Side-chain replacements in a nanobody modelled against a bacterial acyl carrier protein

The target was a bacterial acyl carrier protein.

Target sequence: MTVTANETFAADAVAAHLKQFIVDALFIDMEPAEITDDMLLGTDVGVDSLGFAELLAHLEDEYGISVTDGEFVPDNFATVGRIVALVGRKLAG

Starting nanobody, numbered sequentially along the chain: QVQLVESGGGLVQAGGSLRLSCAASRSIFSINLMGWYRQAPGKQRELVADITRGGSTAYADSVKGRFTIARDNAKNTAYLQMNSLKPEDTAVYYCNAISGGNLFISLWGQGTQVTVSS

All structures and binding outcomes here are predictions drawn from computed models, not measurements.

The first trial made the replacement Phe104Leu in the binder's CDR3. Phe104 had rested against target Ala10, Ala11, Val14, Gly88, Leu91 and Ala92. In this variant, the predicted interaction with the target was greatly weakened. No reliable binding arrangement emerged, suggesting that leucine could not cover this nonpolar patch as the broad, flat ring had.

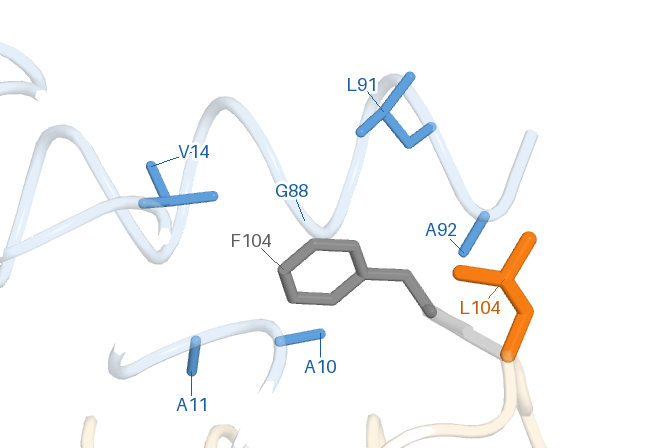
Phe104Leu overlaid on the earlier pose near target Ala10, Val14 and Leu91, with the old side chain gray, the new one orange and target residues blue. In every panel, a dashed line is a polar contact in that particular model; the discussion ignores those that don't recur across predictions.

Trial 2 introduced Asn32Glu in CDR1, where the asparagine touched target Ala11. The variant gained predicted affinity and became the working design. Glu32 also touched Ala11, while binder Ile98 lost contact with target Ala92. These contacts did not explain the gain.

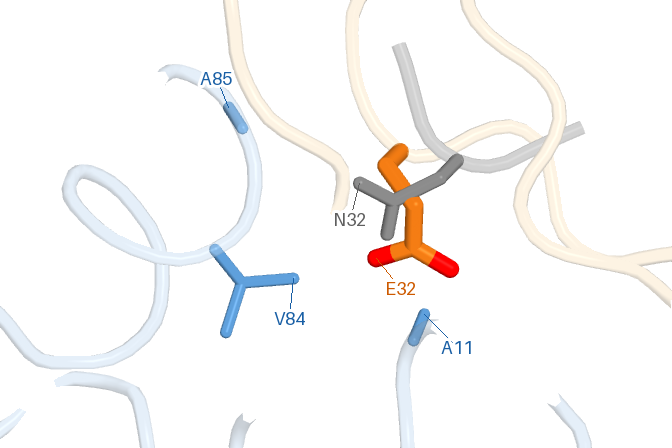
Asn32Glu with target Ala11, Val84 and Ala85.

Trial 3 tested Phe104Tyr, at a ring that now also reached target Val84. Modelled binding was sharply diminished. The complex could not be placed with confidence, perhaps because the nonpolar patch offered the added hydroxyl neither room nor a partner.

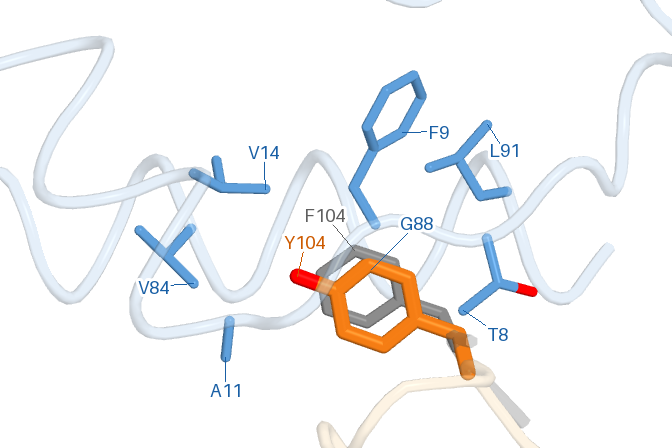
Phe104Tyr with target Ala11, Val14, Val84 and Leu91.

Trial 4 made Gly100Ser in CDR3, where the glycine backbone was hydrogen-bonded to that of target Ala10 and Ala11. The predicted interaction was strengthened, and the replacement was carried forward. Ser100 bonded to the same backbone stretch and also lay against Ala11, while binder Ser30 reached target Phe9. A small polar side chain probably added contact without blocking the close approach of the chains.

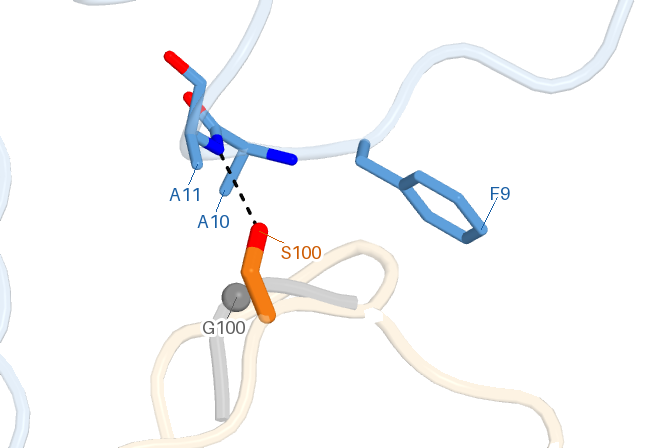
Gly100Ser with target Phe9, Ala10 and Ala11.

Trial 5 examined Ser56Thr in CDR2. The serine lay against target Arg82 and bonded to it through its own backbone. The variant lost much of its predicted affinity. It adopted no dependable pose, possibly because the added methyl group crowded the arginine or strained the loop.

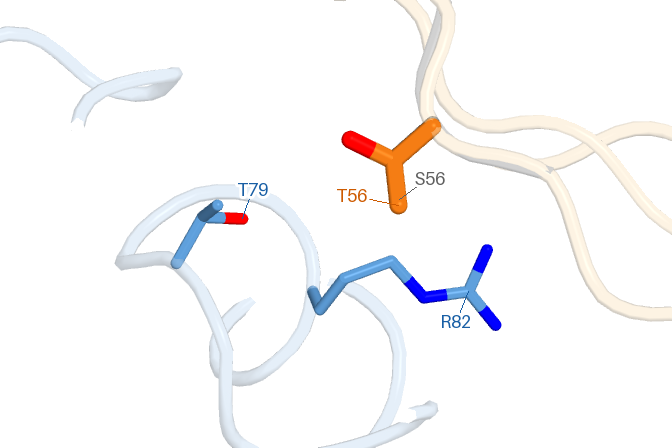
Ser56Thr overlaid on the earlier pose near target Thr79 and Arg82.

In trial 6, Ile98Asp altered a CDR3 residue that rested on target Gly88 and Arg89. Computed binding was greatly diminished, and no convincing complex formed. Although an arginine was close, losing nonpolar contact and pressing a charge against the target helix probably outweighed any attraction.

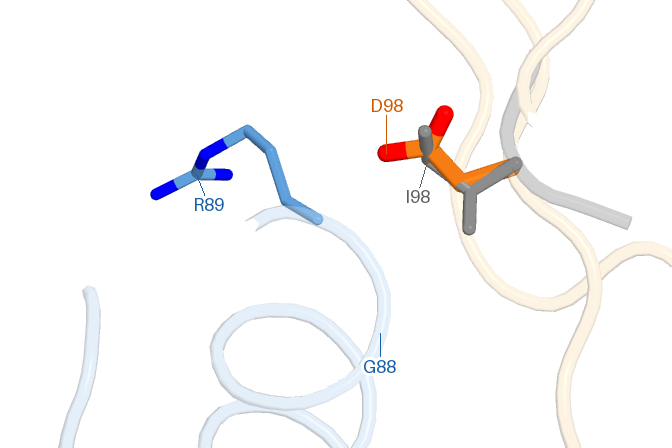
Ile98Asp overlaid on the earlier pose near target Gly88 and Arg89.

Trial 7 introduced Thr52Pro at a CDR2 position touching target Arg82. The modelled interaction was weakened. Proline kept that contact, so the cost may have come from its restricted backbone or the missing hydroxyl.

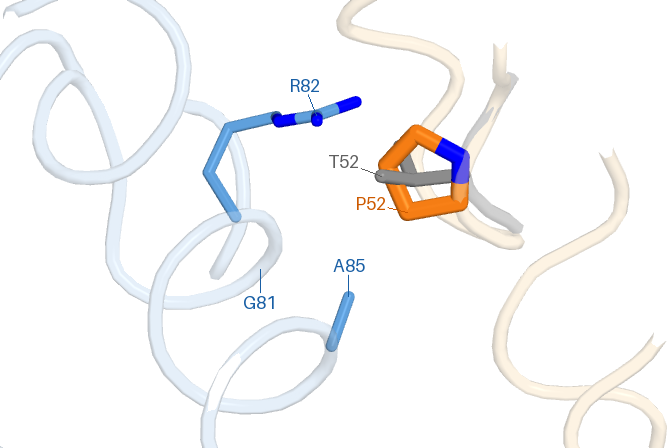
Thr52Pro with target Gly81, Arg82 and Ala85.

Trial 8 combined Ala58Ile in CDR2 with Leu103Gln in CDR3. Ala58 had touched target Asp75, and Leu103 had only grazed target Ala10. The variant gained predicted affinity, and both replacements entered the working design. Ile58 reached target Arg82 as well as Asp75, binder Ser56 gained another hydrogen bond to Arg82, and Gln103 remained peripheral. Closer enclosure of the arginine was a plausible cause, although neither replacement was tested alone.

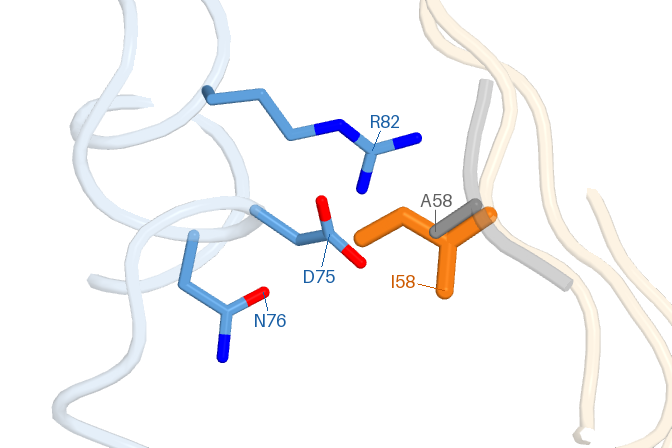
Ala58Ile with target Asp75, Asn76 and Arg82.

Trial 9 made Ser100Asp, changing the residue bonded to the backbone of target Ala10 and Ala11. Predicted binding was strongly diminished. Asp100 touched both alanines but bonded only to Ala11. A carboxylate cannot donate a hydrogen bond as a hydroxyl can, and its charge may have been unwelcome so near the target backbone.

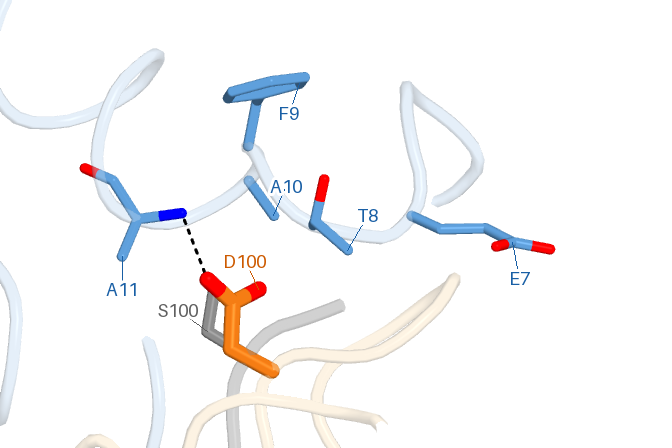
Ser100Asp with target Glu7 through Ala11.

Trial 10 tested Asn102Lys at a CDR3 position in marginal contact with target Ala10. The predicted interaction was essentially preserved, and the working design kept Asn102. Lysine was equally peripheral, though binder Ser100 now lay against target Ala11. This position probably mattered little to the interface.

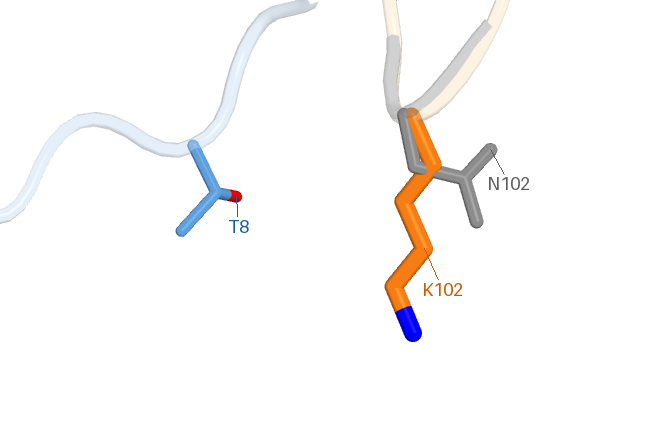
Asn102Lys with target Thr8.

Trial 11 returned to Phe104Tyr in the updated working design, where the ring still covered the patch around target Val14 and Leu91. The variant lost a great deal of predicted affinity. Again no pose was dependable, so the intervening replacements had apparently not made the hydroxyl acceptable.

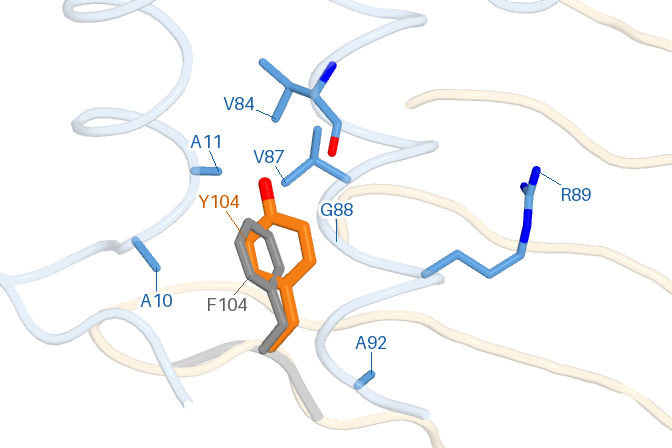
Phe104Tyr overlaid on the earlier pose near target Ala10, Val84, Gly88 and Ala92.

Trial 12 paired Glu32Arg, beside target Ala11, with Phe104Val, on the nonpolar patch. Modelled binding was severely diminished, with no credible arrangement of the complex. Valine probably left much of the patch uncovered, but the arginine's share of the loss could not be separated.

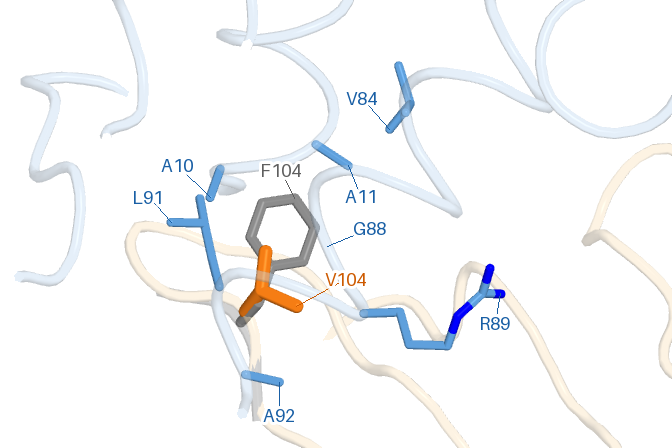
Phe104Val overlaid on the earlier pose near target Ala11, Val84, Gly88 and Leu91.

Trial 13 made Phe29Ser and Glu32Tyr in CDR1. Phe29 had brushed target Phe9, and Glu32 had touched target Ala11. The predicted interaction was strengthened, and both replacements were retained. Tyr32 spread across target Ala11, Val84 and Ala85 and hydrogen-bonded to the backbone of Gly81. Ser29 only skimmed target Asn6, and binder Thr52 lost contact with target Arg82. The contacts pointed to the tyrosine, though the pairing left the credit uncertain.

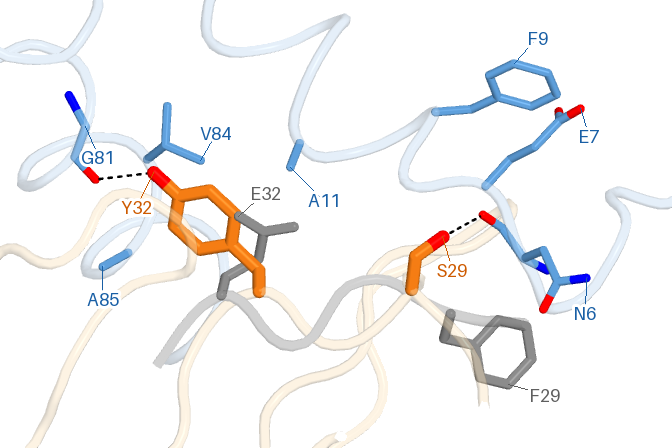
Glu32Tyr and Phe29Ser with target Asn6, Phe9, Ala11, Gly81, Val84 and Ala85.

Trial 14 introduced Tyr32Arg, replacing the ring that bridged target Ala11, Val84 and Ala85 and bonded to Gly81. The variant lost much of its predicted affinity and had no trustworthy pose. A long, positively charged side chain probably fitted this largely nonpolar surface poorly.

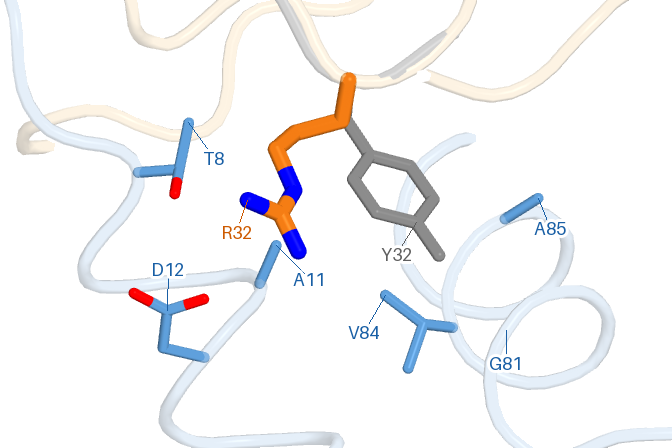
Tyr32Arg overlaid on the earlier pose near target Ala11, Gly81, Val84 and Ala85.

Trial 15 made Tyr32Phe, removing only the hydroxyl that reached the backbone of target Gly81. Computed binding was greatly diminished. Phe32 kept the contacts with target Ala11, Val84 and Ala85 but lacked the hydrogen bond. This suggested that the ring was useful here chiefly when its hydroxyl anchored it.

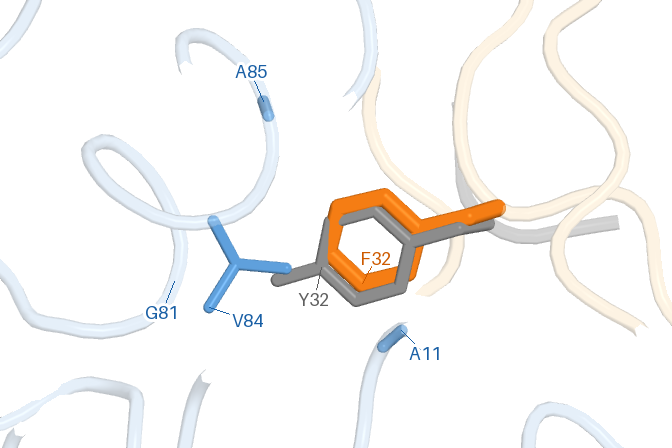
Tyr32Phe with target Ala11, Gly81, Val84 and Ala85.

Trial 16 tested Gln103Pro, at a residue that lightly touched target Ala10. The modelled interaction was weakened. Pro103 made no consistent target contact, and binder Gly101 lost its backbone hydrogen bond to Ala10. Proline probably reshaped the loop, showing how a peripheral residue could affect its neighbours.

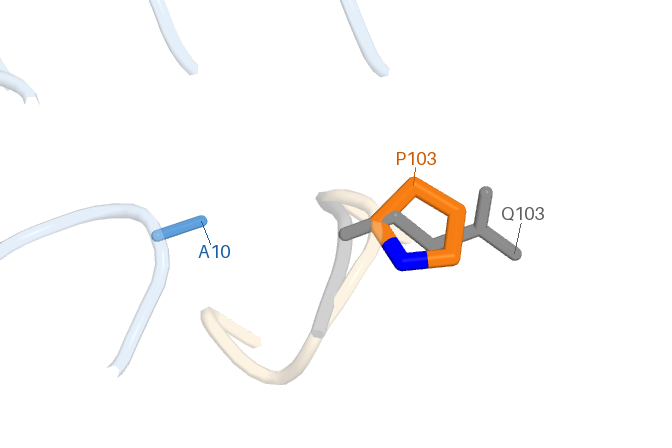
Gln103Pro with target Ala10.

Trial 17 was the reversion Ser100Gly. In the working design, Ser100 lay against target Thr8 and Ala11 and made backbone hydrogen bonds with Phe9 and Ala10. The variant lost substantial predicted affinity. Gly100 bonded to Ala11 instead, binder Gly101 lost its bond to target Ala10, and binder Ile98 left target Ala92. New contacts from binder Gln103 to target Thr8, and from Phe104 to target Phe9 and Val84, did not compensate. Serine had probably held the loop in register with the target backbone.

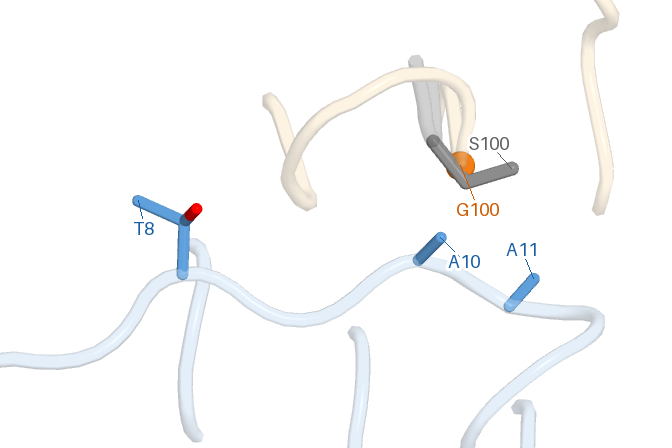
Ser100Gly with target Thr8, Ala10 and Ala11.

Trial 18 made Phe104Ser, at the ring spanning the patch from target Ala10 to Ala92. Predicted binding was drastically diminished, and the binder could not be placed reliably. Like the other variants at this position, it suggested a need for a large, flat, wholly nonpolar side chain.

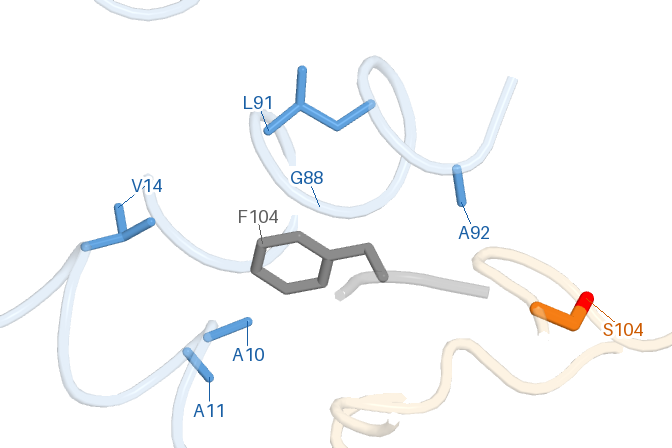
Phe104Ser overlaid on the earlier pose near target Ala10, Val14, Leu91 and Ala92.

Trial 19 combined Thr57Ser in CDR2 with Ser106Gly in CDR3. The old residues had made slight contact with target Arg82 and Ala92, respectively. The predicted interaction was greatly weakened. Neither new residue stayed in touch with the target, and the binder shifted. Its Tyr32 left target Gly81 and Ala85 and bonded to Asp37, while its Ser56 lost a bond to target Arg82 and its Thr52 regained contact there. Added loop flexibility may have been responsible, but neither replacement could be singled out.

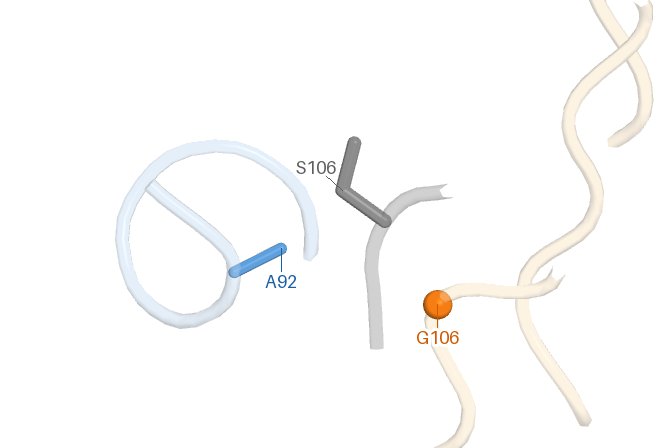
Ser106Gly with target Ala92.

The best design overall came from trial 13 and carried Phe29Ser, Asn32Tyr, Ala58Ile, Gly100Ser and Leu103Gln. Its interface was modelled with confidence, and its predicted binding was far better than that of the starting nanobody.

Final sequence: QVQLVESGGGLVQAGGSLRLSCAASRSISSIYLMGWYRQAPGKQRELVADITRGGSTIYADSVKGRFTIARDNAKNTAYLQMNSLKPEDTAVYYCNAISSGNQFISLWGQGTQVTVSS

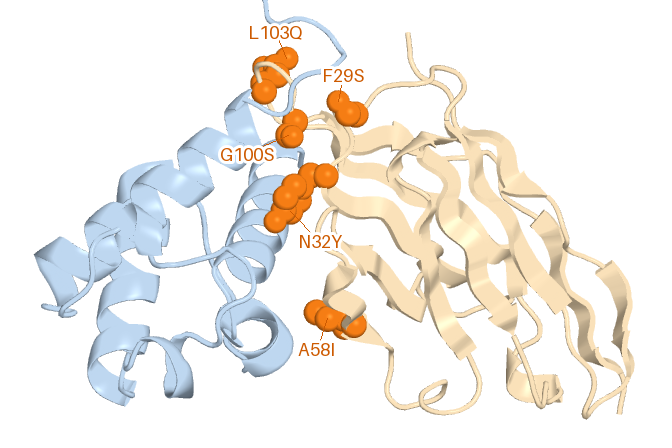
The final complex, with the target pale blue, the binder pale orange and side chains differing from the start as orange spheres.

For this target, the predictions favored two aromatic anchors with different needs. Binder position 104 called for phenylalanine on the nonpolar patch around target Val14, Gly88 and Leu91, where smaller residues and tyrosine all fared badly. Position 32 called for tyrosine, with its ring on target Ala11, Val84 and Ala85 and its hydroxyl reaching the Gly81 backbone. In CDR3, the models preferred a small, neutral serine at 100, backbone pairing of residues 100 and 101 with target Phe9 and Ala10, and nonpolar isoleucine at 98. Around target Arg82, they favored serine at binder position 56 and probably isoleucine at 58. Salt bridges from binder Asp50 to target Arg82 and Arg89, and from binder Arg53 to target Asp12, were present in both the starting and final designs but were never tested. The predictions argued against aspartate at 98 or 100, arginine at 32, proline at 52 or 103, threonine at 56, and trimming positions 57 and 106 together.